Scientist: How does a small helical binder cover a surface where leucines and aromatic rings lie among charged side chains? That is the problem this archaeal PIN domain-containing protein poses for our 89-residue minibinder.

The target sequence is: MIVIDASSIAKYILREENWEKVRKYLLDKPYSLTLALAEVSNAIWKHYVLYKAISIEEAKLMYEALKRLEEDVITFEPLENYLWDAMNIAISWGIPIYDALYLAQAKKYGKLLTSDKEQWKIAKKLGIKVEYVE

The starting binder is: MDELNPAEARRFVRRLRRRLRRSARGVRRARRALRRAGGRRRARAEDALRLAVARYEIDLLFYVVAYLTYVAPGEDAEEVFDFVDRALN

This is the structural model for those sequences.
């Protein structure tokens, strides 16, 4: 089983470079955190409002896709379920709680998928199995 | 989705297949429009194709996940994906 974090979900949804490489993990119905819903929604908002890199029609499609992932593909667990373990990780390794939450979930499910280079490095240091899509 | 009875699962998968066939037709229409477009219309046709392809890719993912869940559990996910994609493109 594998955890997918917001960076890889956003890569797929926004069709960033190598987004096709995320698809195979989605086909196996990964886990994530409810935190990722907010993070990916914010990335869509930035691309429309701040970067002006997508049209309103594209933003609507991306948000619809995120909702469908939540309904049918990704099991989003409440971040609160991992908060104690994540805080211990965050303090011990000097990392933000938001990153540590995905690492705590990945300890339970055995593997992390990330598209964030720093998250990948941290997972390796902690001995958490990790796959990286850049 | 674990609790759909067989008739419900078949209806769900059929709905997703129908949606996917529509978006596949949308890609073909957008490709034709791009081939015909010149001047200022070409940029709009390129944008329309990009949107149509994005819709198709999303619909394909959801159809394949439903197919693997309800019709062919245990099949190789990437092989099923590629087979369906080739059949519609």

Colleague: It has to bury nonpolar surface without stranding charges away from water. The binder's second helix makes most of the starting contacts, with help from the first and third. All the structures and binding outcomes we discuss are computed, not measured.

Scientist: Every mutation I name is in the binder, and each mutant is built on and compared with the best design so far. Is the predicted effect of Ala33 to Arg on affinity positive, negative, or null?

Colleague: Null. Neither side chain makes a lasting target contact from this spot on the first helix. Alanine stays.

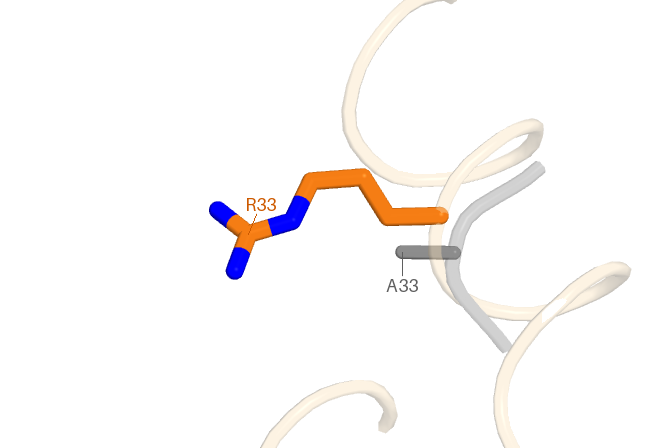
Ala33 to Arg, with the old side chain gray and the new one orange; target residues, blue in close-ups, are too distant to appear here. In every panel, a dashed line is a polar contact in that particular model; the text goes by what most predictions agree on, which may be fewer bonds.

Scientist: Is the binder predicted to bind better with Ala54 to Gly and Ala77 to Phe?

Colleague: No, far worse, so both are dropped. Binder Ala54, in the second helix, rests against target Arg15, and binder Ala77, in the third, against target Leu27. The mutant cannot be placed reliably on the target. Glycine may loosen the helix, or phenylalanine may be too bulky, but we cannot separate them.

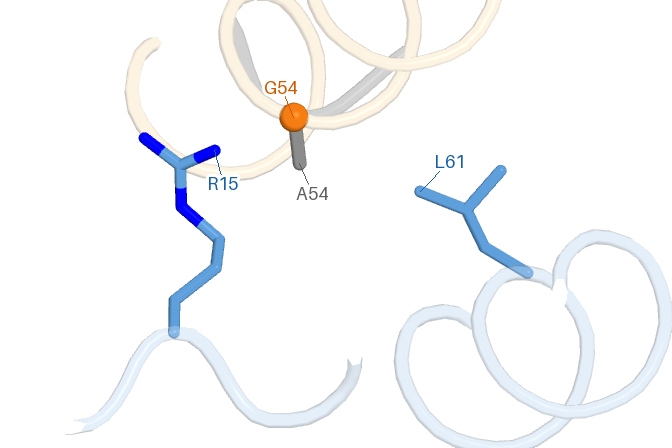
Ala54 to Gly, overlaid on the earlier design's pose, with target Arg15 and Leu61.

Scientist: Does Arg55 to Thr undermine what the best design so far does well?

Colleague: No, it keeps pace in the predictions. The second-helix arginine lies against target Leu61, which the shorter threonine only grazes, so that contact seems dispensable. With no gain, arginine remains.

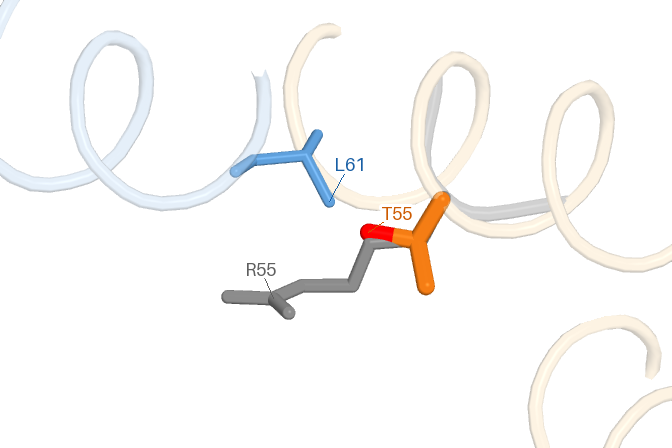
Arg55 to Thr beside target Leu61.

Scientist: If we change Phe12 to Leu and Val53 to Ala, do we lose affinity?

Colleague: No, predicted affinity is kept. In the first helix, leucine gives up a faint contact with target Asp72. In the second, alanine brushes target Arg15 just as valine does. Little changes at the interface, and neither is adopted.

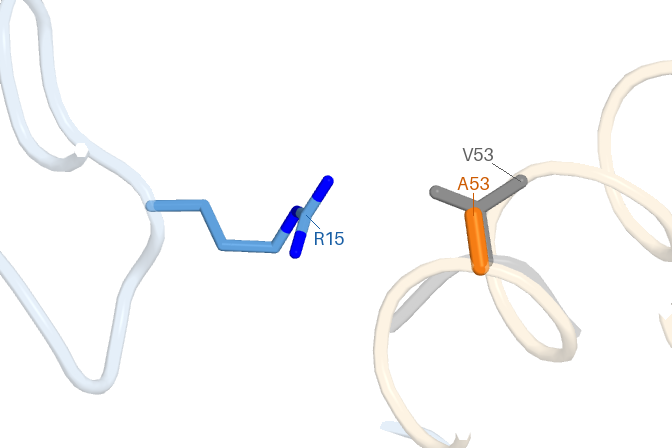
Val53 to Ala beside target Arg15.

Scientist: Is the effect of Val53 to Glu positive, negative, or null?

Colleague: Positive for predicted affinity, making this the best design so far. Glutamate also only skims target Arg15, so packing doesn't explain it. Attraction between opposite charges is a plausible reason, and would fit neutral alanine making no difference.

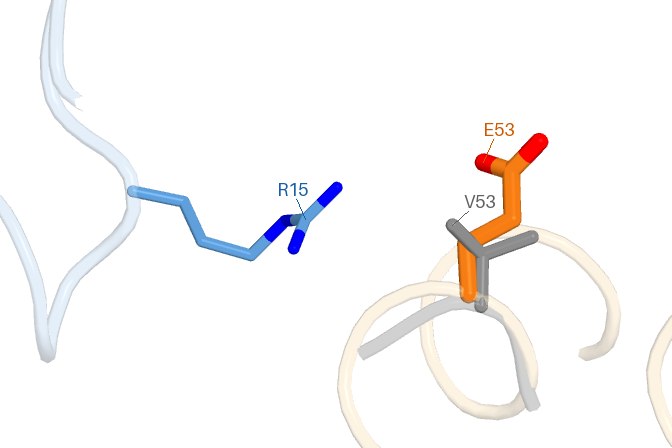
Val53 to Glu beside target Arg15.

Scientist: Does the binder bind better with Phe81 to His?

Colleague: No, modelled binding is about the same. The third-helix phenylalanine covers target Arg23 and Leu27. Histidine leaves the leucine but stays against the arginine and hydrogen-bonds to it, perhaps an even trade. We keep phenylalanine.

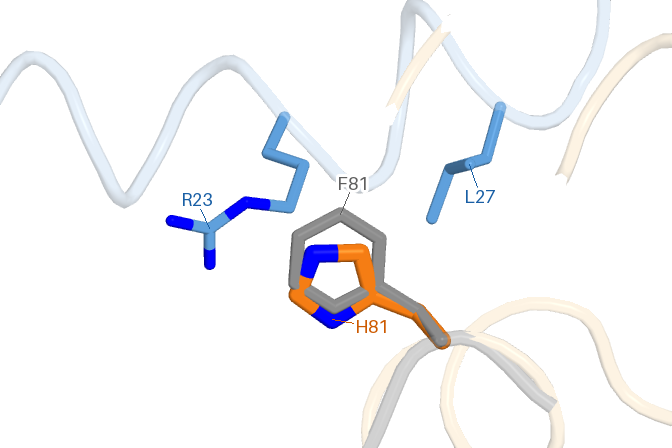
Phe81 to His with target Arg23 and Leu27.

Scientist: Do Arg19 to Glu and Leu51 to Phe undermine the best design so far?

Colleague: Yes, they weaken predicted binding and are set aside. Binder Arg19, in the first helix, forms a salt bridge with target Glu64, though it sits near the like charge of target Arg68. Glutamate loses the bridge and hardly reaches that arginine. In the second helix, phenylalanine keeps leucine's contacts with target Glu57 and Glu58 and adds target Leu61, while binder Phe62 loses target Asp72. Either mutation could be responsible.

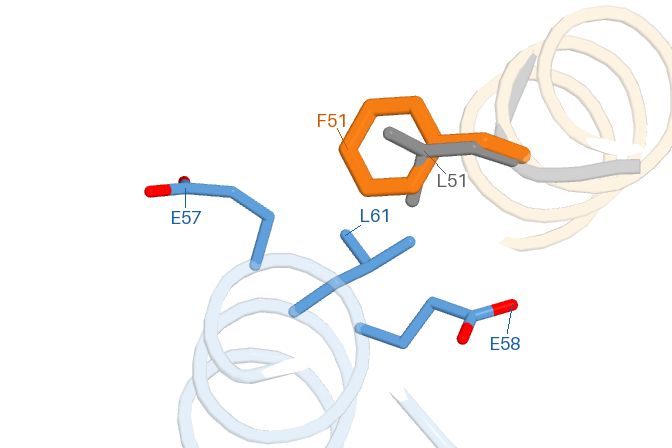
Leu51 to Phe with target Glu57, Glu58 and Leu61.

Scientist: If we change Leu61 to Lys and Phe62 to Val, do we lose affinity?

Colleague: Yes, predicted affinity falls sharply, and the pair is rejected. Both sit in the second helix, where binder Leu61 nestles against target Tyr12, Leu26 and Leu27, and binder Phe62 spans target Arg68, Leu69, Asp72 and Val73. No dependable bound arrangement emerges for the mutant. Burying lysine's charge could be costly, as could removing the ring.

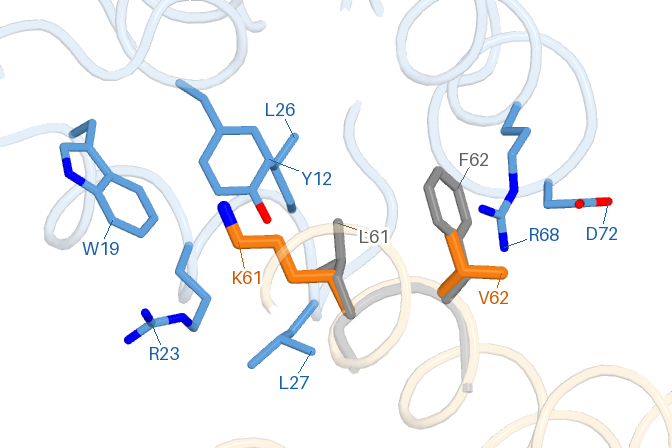
Leu61 to Lys and Phe62 to Val, overlaid on the earlier pose, with target residues including Tyr12, Leu26, Leu27, Arg68 and Asp72.

Scientist: What about Asp47 to Leu with Phe83 to Arg: positive, negative, or null?

Colleague: Positive, by prediction, and both carry forward. Aspartate has no stable target contact, whereas leucine reaches from the second helix to target Ser55 and Glu58. Binder Ile58 also shifts from target Leu61 to target Tyr12 and Arg68. Position 83, in the binder's third helix, engages the target in neither form. Replacing an acid near a glutamate with nonpolar packing may help, but that mutation isn't tested alone.

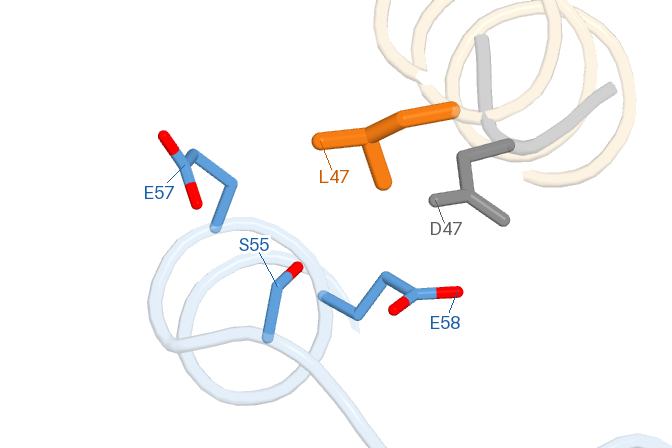
Asp47 to Leu with target Ser55, Glu57 and Glu58.

Scientist: Is binding better with Glu57 to Met and Asp59 to Trp?

Colleague: No, it is predicted to be far worse, so both second-helix acids stay. Binder Glu57 lies against target Tyr12 and Trp19, hydrogen-bonds to that tyrosine and pairs with target Arg23. Methionine merely grazes the two rings. Tryptophan replaces a salt bridge to target Arg68 with simple packing. Binder Glu78 and Asp82 pick up target Arg23, apparently without making up the loss.

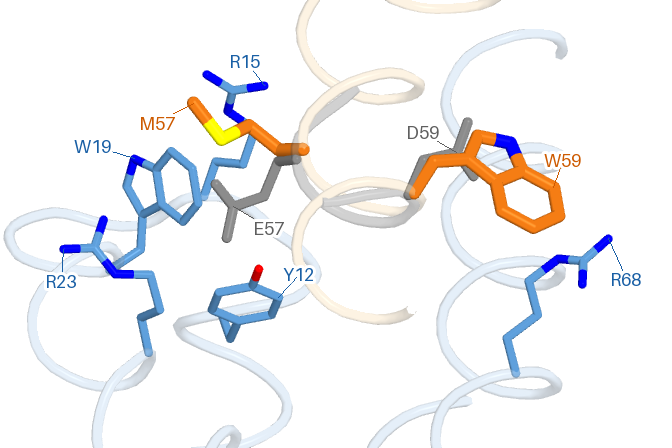
Glu57 to Met and Asp59 to Trp with target Tyr12, Arg15, Trp19, Arg23 and Arg68.

Scientist: Do Leu20 to Ala and Glu46 to Arg undermine what we have?

Colleague: No, computed binding keeps pace. These positions, in the first and second helices respectively, make no persistent target contact before or after. Neither mutation is retained.

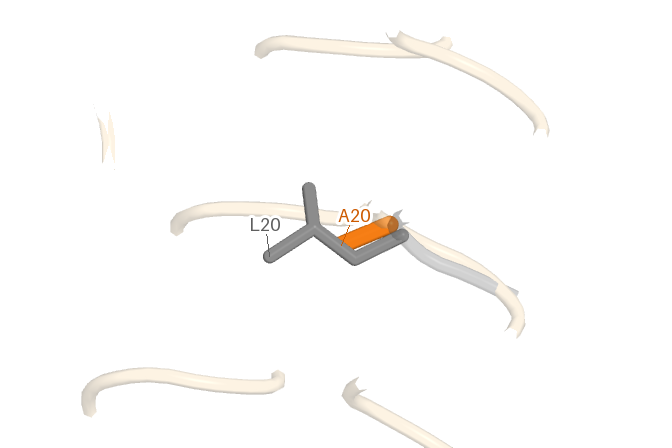
Leu20 to Ala, with no target residue near enough to draw.

Scientist: Do we lose affinity with Val65 to Asp and Phe81 to Asp?

Colleague: Yes, expected affinity drops steeply, and both are discarded. Binder Val65, in the second helix, touches target Leu27 and Lys29; aspartate there has only a salt bridge to the lysine. The aspartate replacing binder Phe81 bridges to target Arg23 and still touches target Leu27. Binder Ile58 also loses target Tyr12. The new bridges probably cannot repay losing nonpolar cover and putting charge beside a leucine.

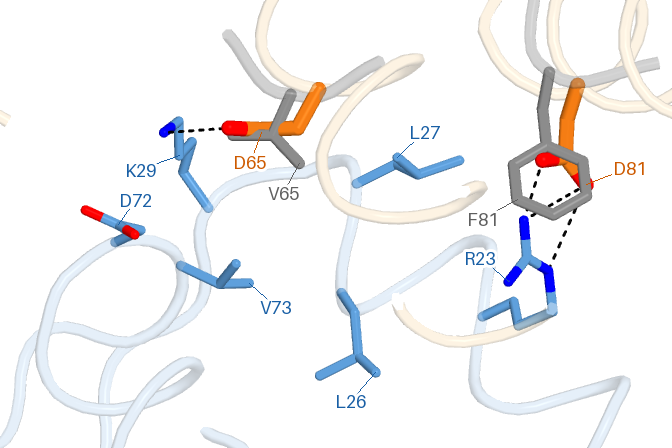
Val65 to Asp and Phe81 to Asp with target residues including Arg23, Leu27 and Lys29.

Scientist: Is the effect of Asp2 to Pro with Ala77 to Gly positive, negative, or null?

Colleague: Positive for modelled affinity, so both join the best design so far. In the binder's opening loop, proline lightly touches target Asp72, where aspartate has no regular partner. Glycine retains little of alanine's contact with target Leu27, and binder Thr69 gains a hydrogen bond to target Lys29. The binder may settle differently, though neither mutation can take sole credit.

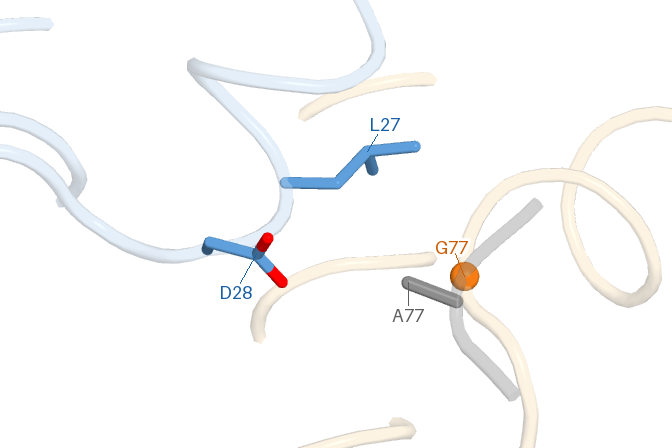
Ala77 to Gly with target Leu27 and Asp28.

Scientist: Does it bind better with Leu51 to His and Asp59 to Trp?

Colleague: No, worse by prediction, and neither is kept. Histidine holds leucine's contacts with target Glu58 and Leu61 but loses target Glu57, and binder Leu47 parts from target Ser55. Tryptophan again forfeits the salt bridge to target Arg68. That makes it a suspect, although it never appears alone.

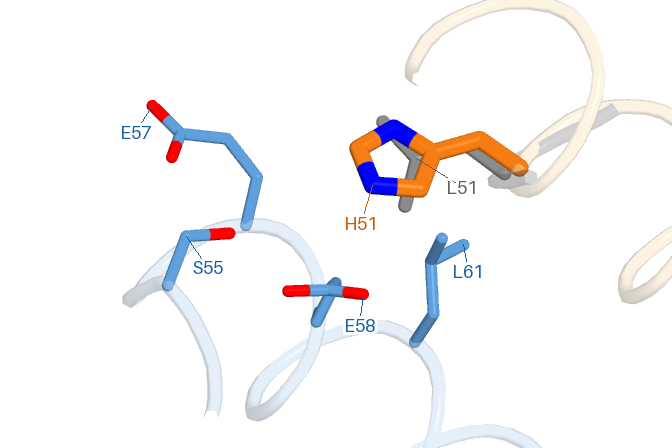
Leu51 to His with target Ser55, Glu57, Glu58 and Leu61.

Scientist: Do Ile58 to Thr and Phe81 to Tyr undermine the interface?

Colleague: No, predicted binding holds level. Threonine, in the second helix, keeps isoleucine's contacts with target Ala65 and Arg68 but not target Tyr12. Tyrosine, like histidine earlier, exchanges target Leu27 for a hydrogen bond to target Arg23. The pair seems tolerated but isn't carried forward.

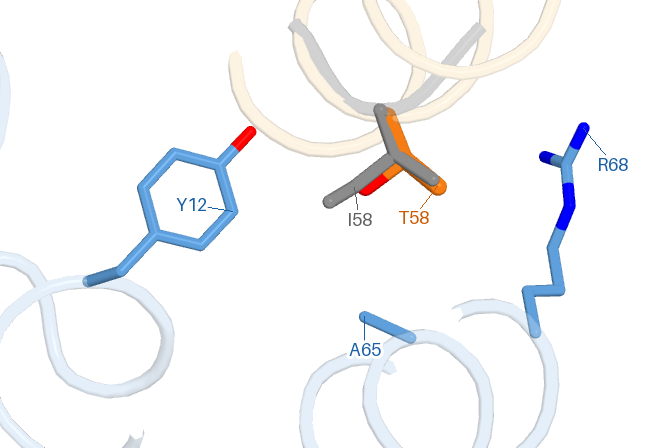
Ile58 to Thr with target Tyr12, Ala65 and Arg68.

Scientist: If we change Glu57 to Phe and Phe81 to Trp, do we lose affinity?

Colleague: Yes, the predicted loss is large, so neither stays. The new phenylalanine meets target Trp19 but lacks glutamate's bonds to target Tyr12 and Arg23. Tryptophan keeps contact with that arginine and loses target Leu27. Both mutants lacking binder Glu57 fare very poorly, suggesting its polar bonds matter, though each carries a second mutation.

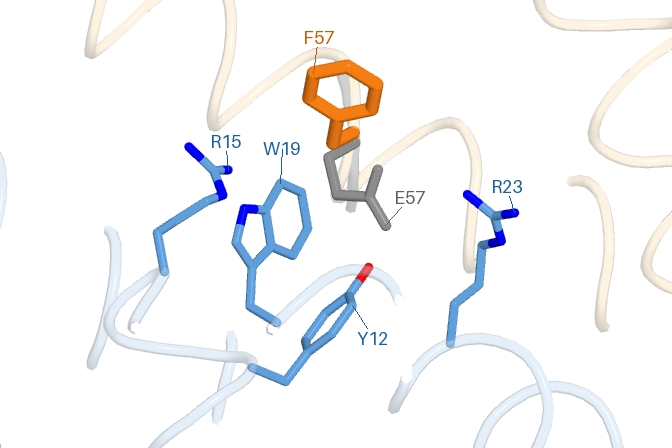
Glu57 to Phe with target Tyr12, Arg15, Trp19 and Arg23.

Scientist: Is the effect of Phe62 to Val alone positive, negative, or null?

Colleague: Positive for computed affinity, and it is adopted. Valine keeps target Arg68 and Asp72 while releasing target Leu69 and Val73. Binder Ile58 moves from target Tyr12 to that leucine, so the smaller residue may let its neighbour repack. This points to lysine as the likely trouble when it was paired with valine, although the surrounding design has since changed.

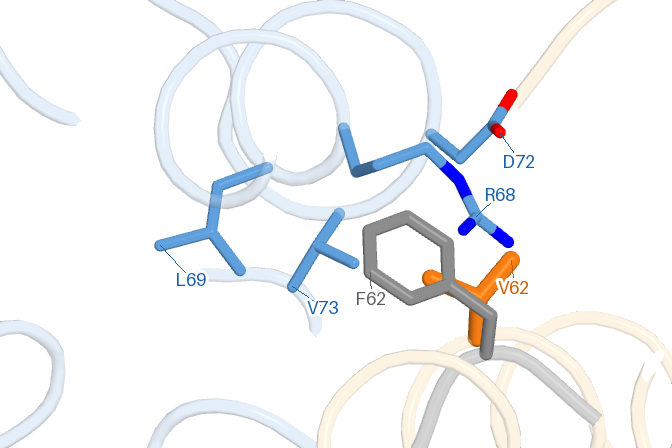
Phe62 to Val with target Arg68, Leu69, Asp72 and Val73.

Scientist: Which design ranks best overall?

Colleague: That one, which is predicted to bind far better than the start, with a confidently modelled interface. It carries Pro2, Leu47, Glu53, Val62, Gly77 and Arg83.

Its sequence is: MPELNPAEARRFVRRLRRRLRRSARGVRRARRALRRAGGRRRARAELALRLAEARYEIDLLVYVVAYLTYVAPGEDGEEVFDRVDRALN

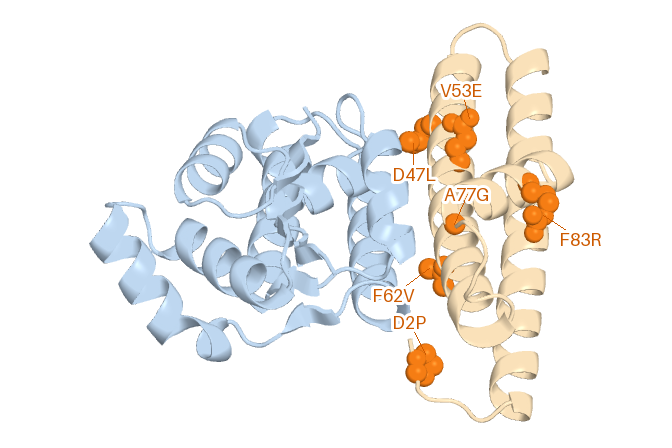
The whole final complex, with the target pale blue, the binder pale orange and side chains that differ from the start as orange spheres.

Scientist: So what does this target want from a binder?

Colleague: The predictions favor nonpolar cover around target Leu27, supplied by binder Leu61, Val64, Val65 and Phe81, with histidine or tyrosine tolerated at the last position. Around that patch they favor matched charges: binder Glu57 with target Arg23 and the hydrogen-bonding Tyr12, binder Asp59 with target Arg68, and binder Glu53 near target Arg15, where it ends up with a backbone hydrogen bond. Binder Leu47 and Leu51 extend the packing over target Glu58.

Bigger side chains are not reliably better. On the binder, valine beats phenylalanine at 62, and the favored designs keep 77 small. Mostly on the evidence of paired mutations, the predictions argue against replacing the binder's acids at 57 and 59 with hydrophobic residues, and against putting charges at its positions 61, 65 and 81, even where a new salt bridge can form.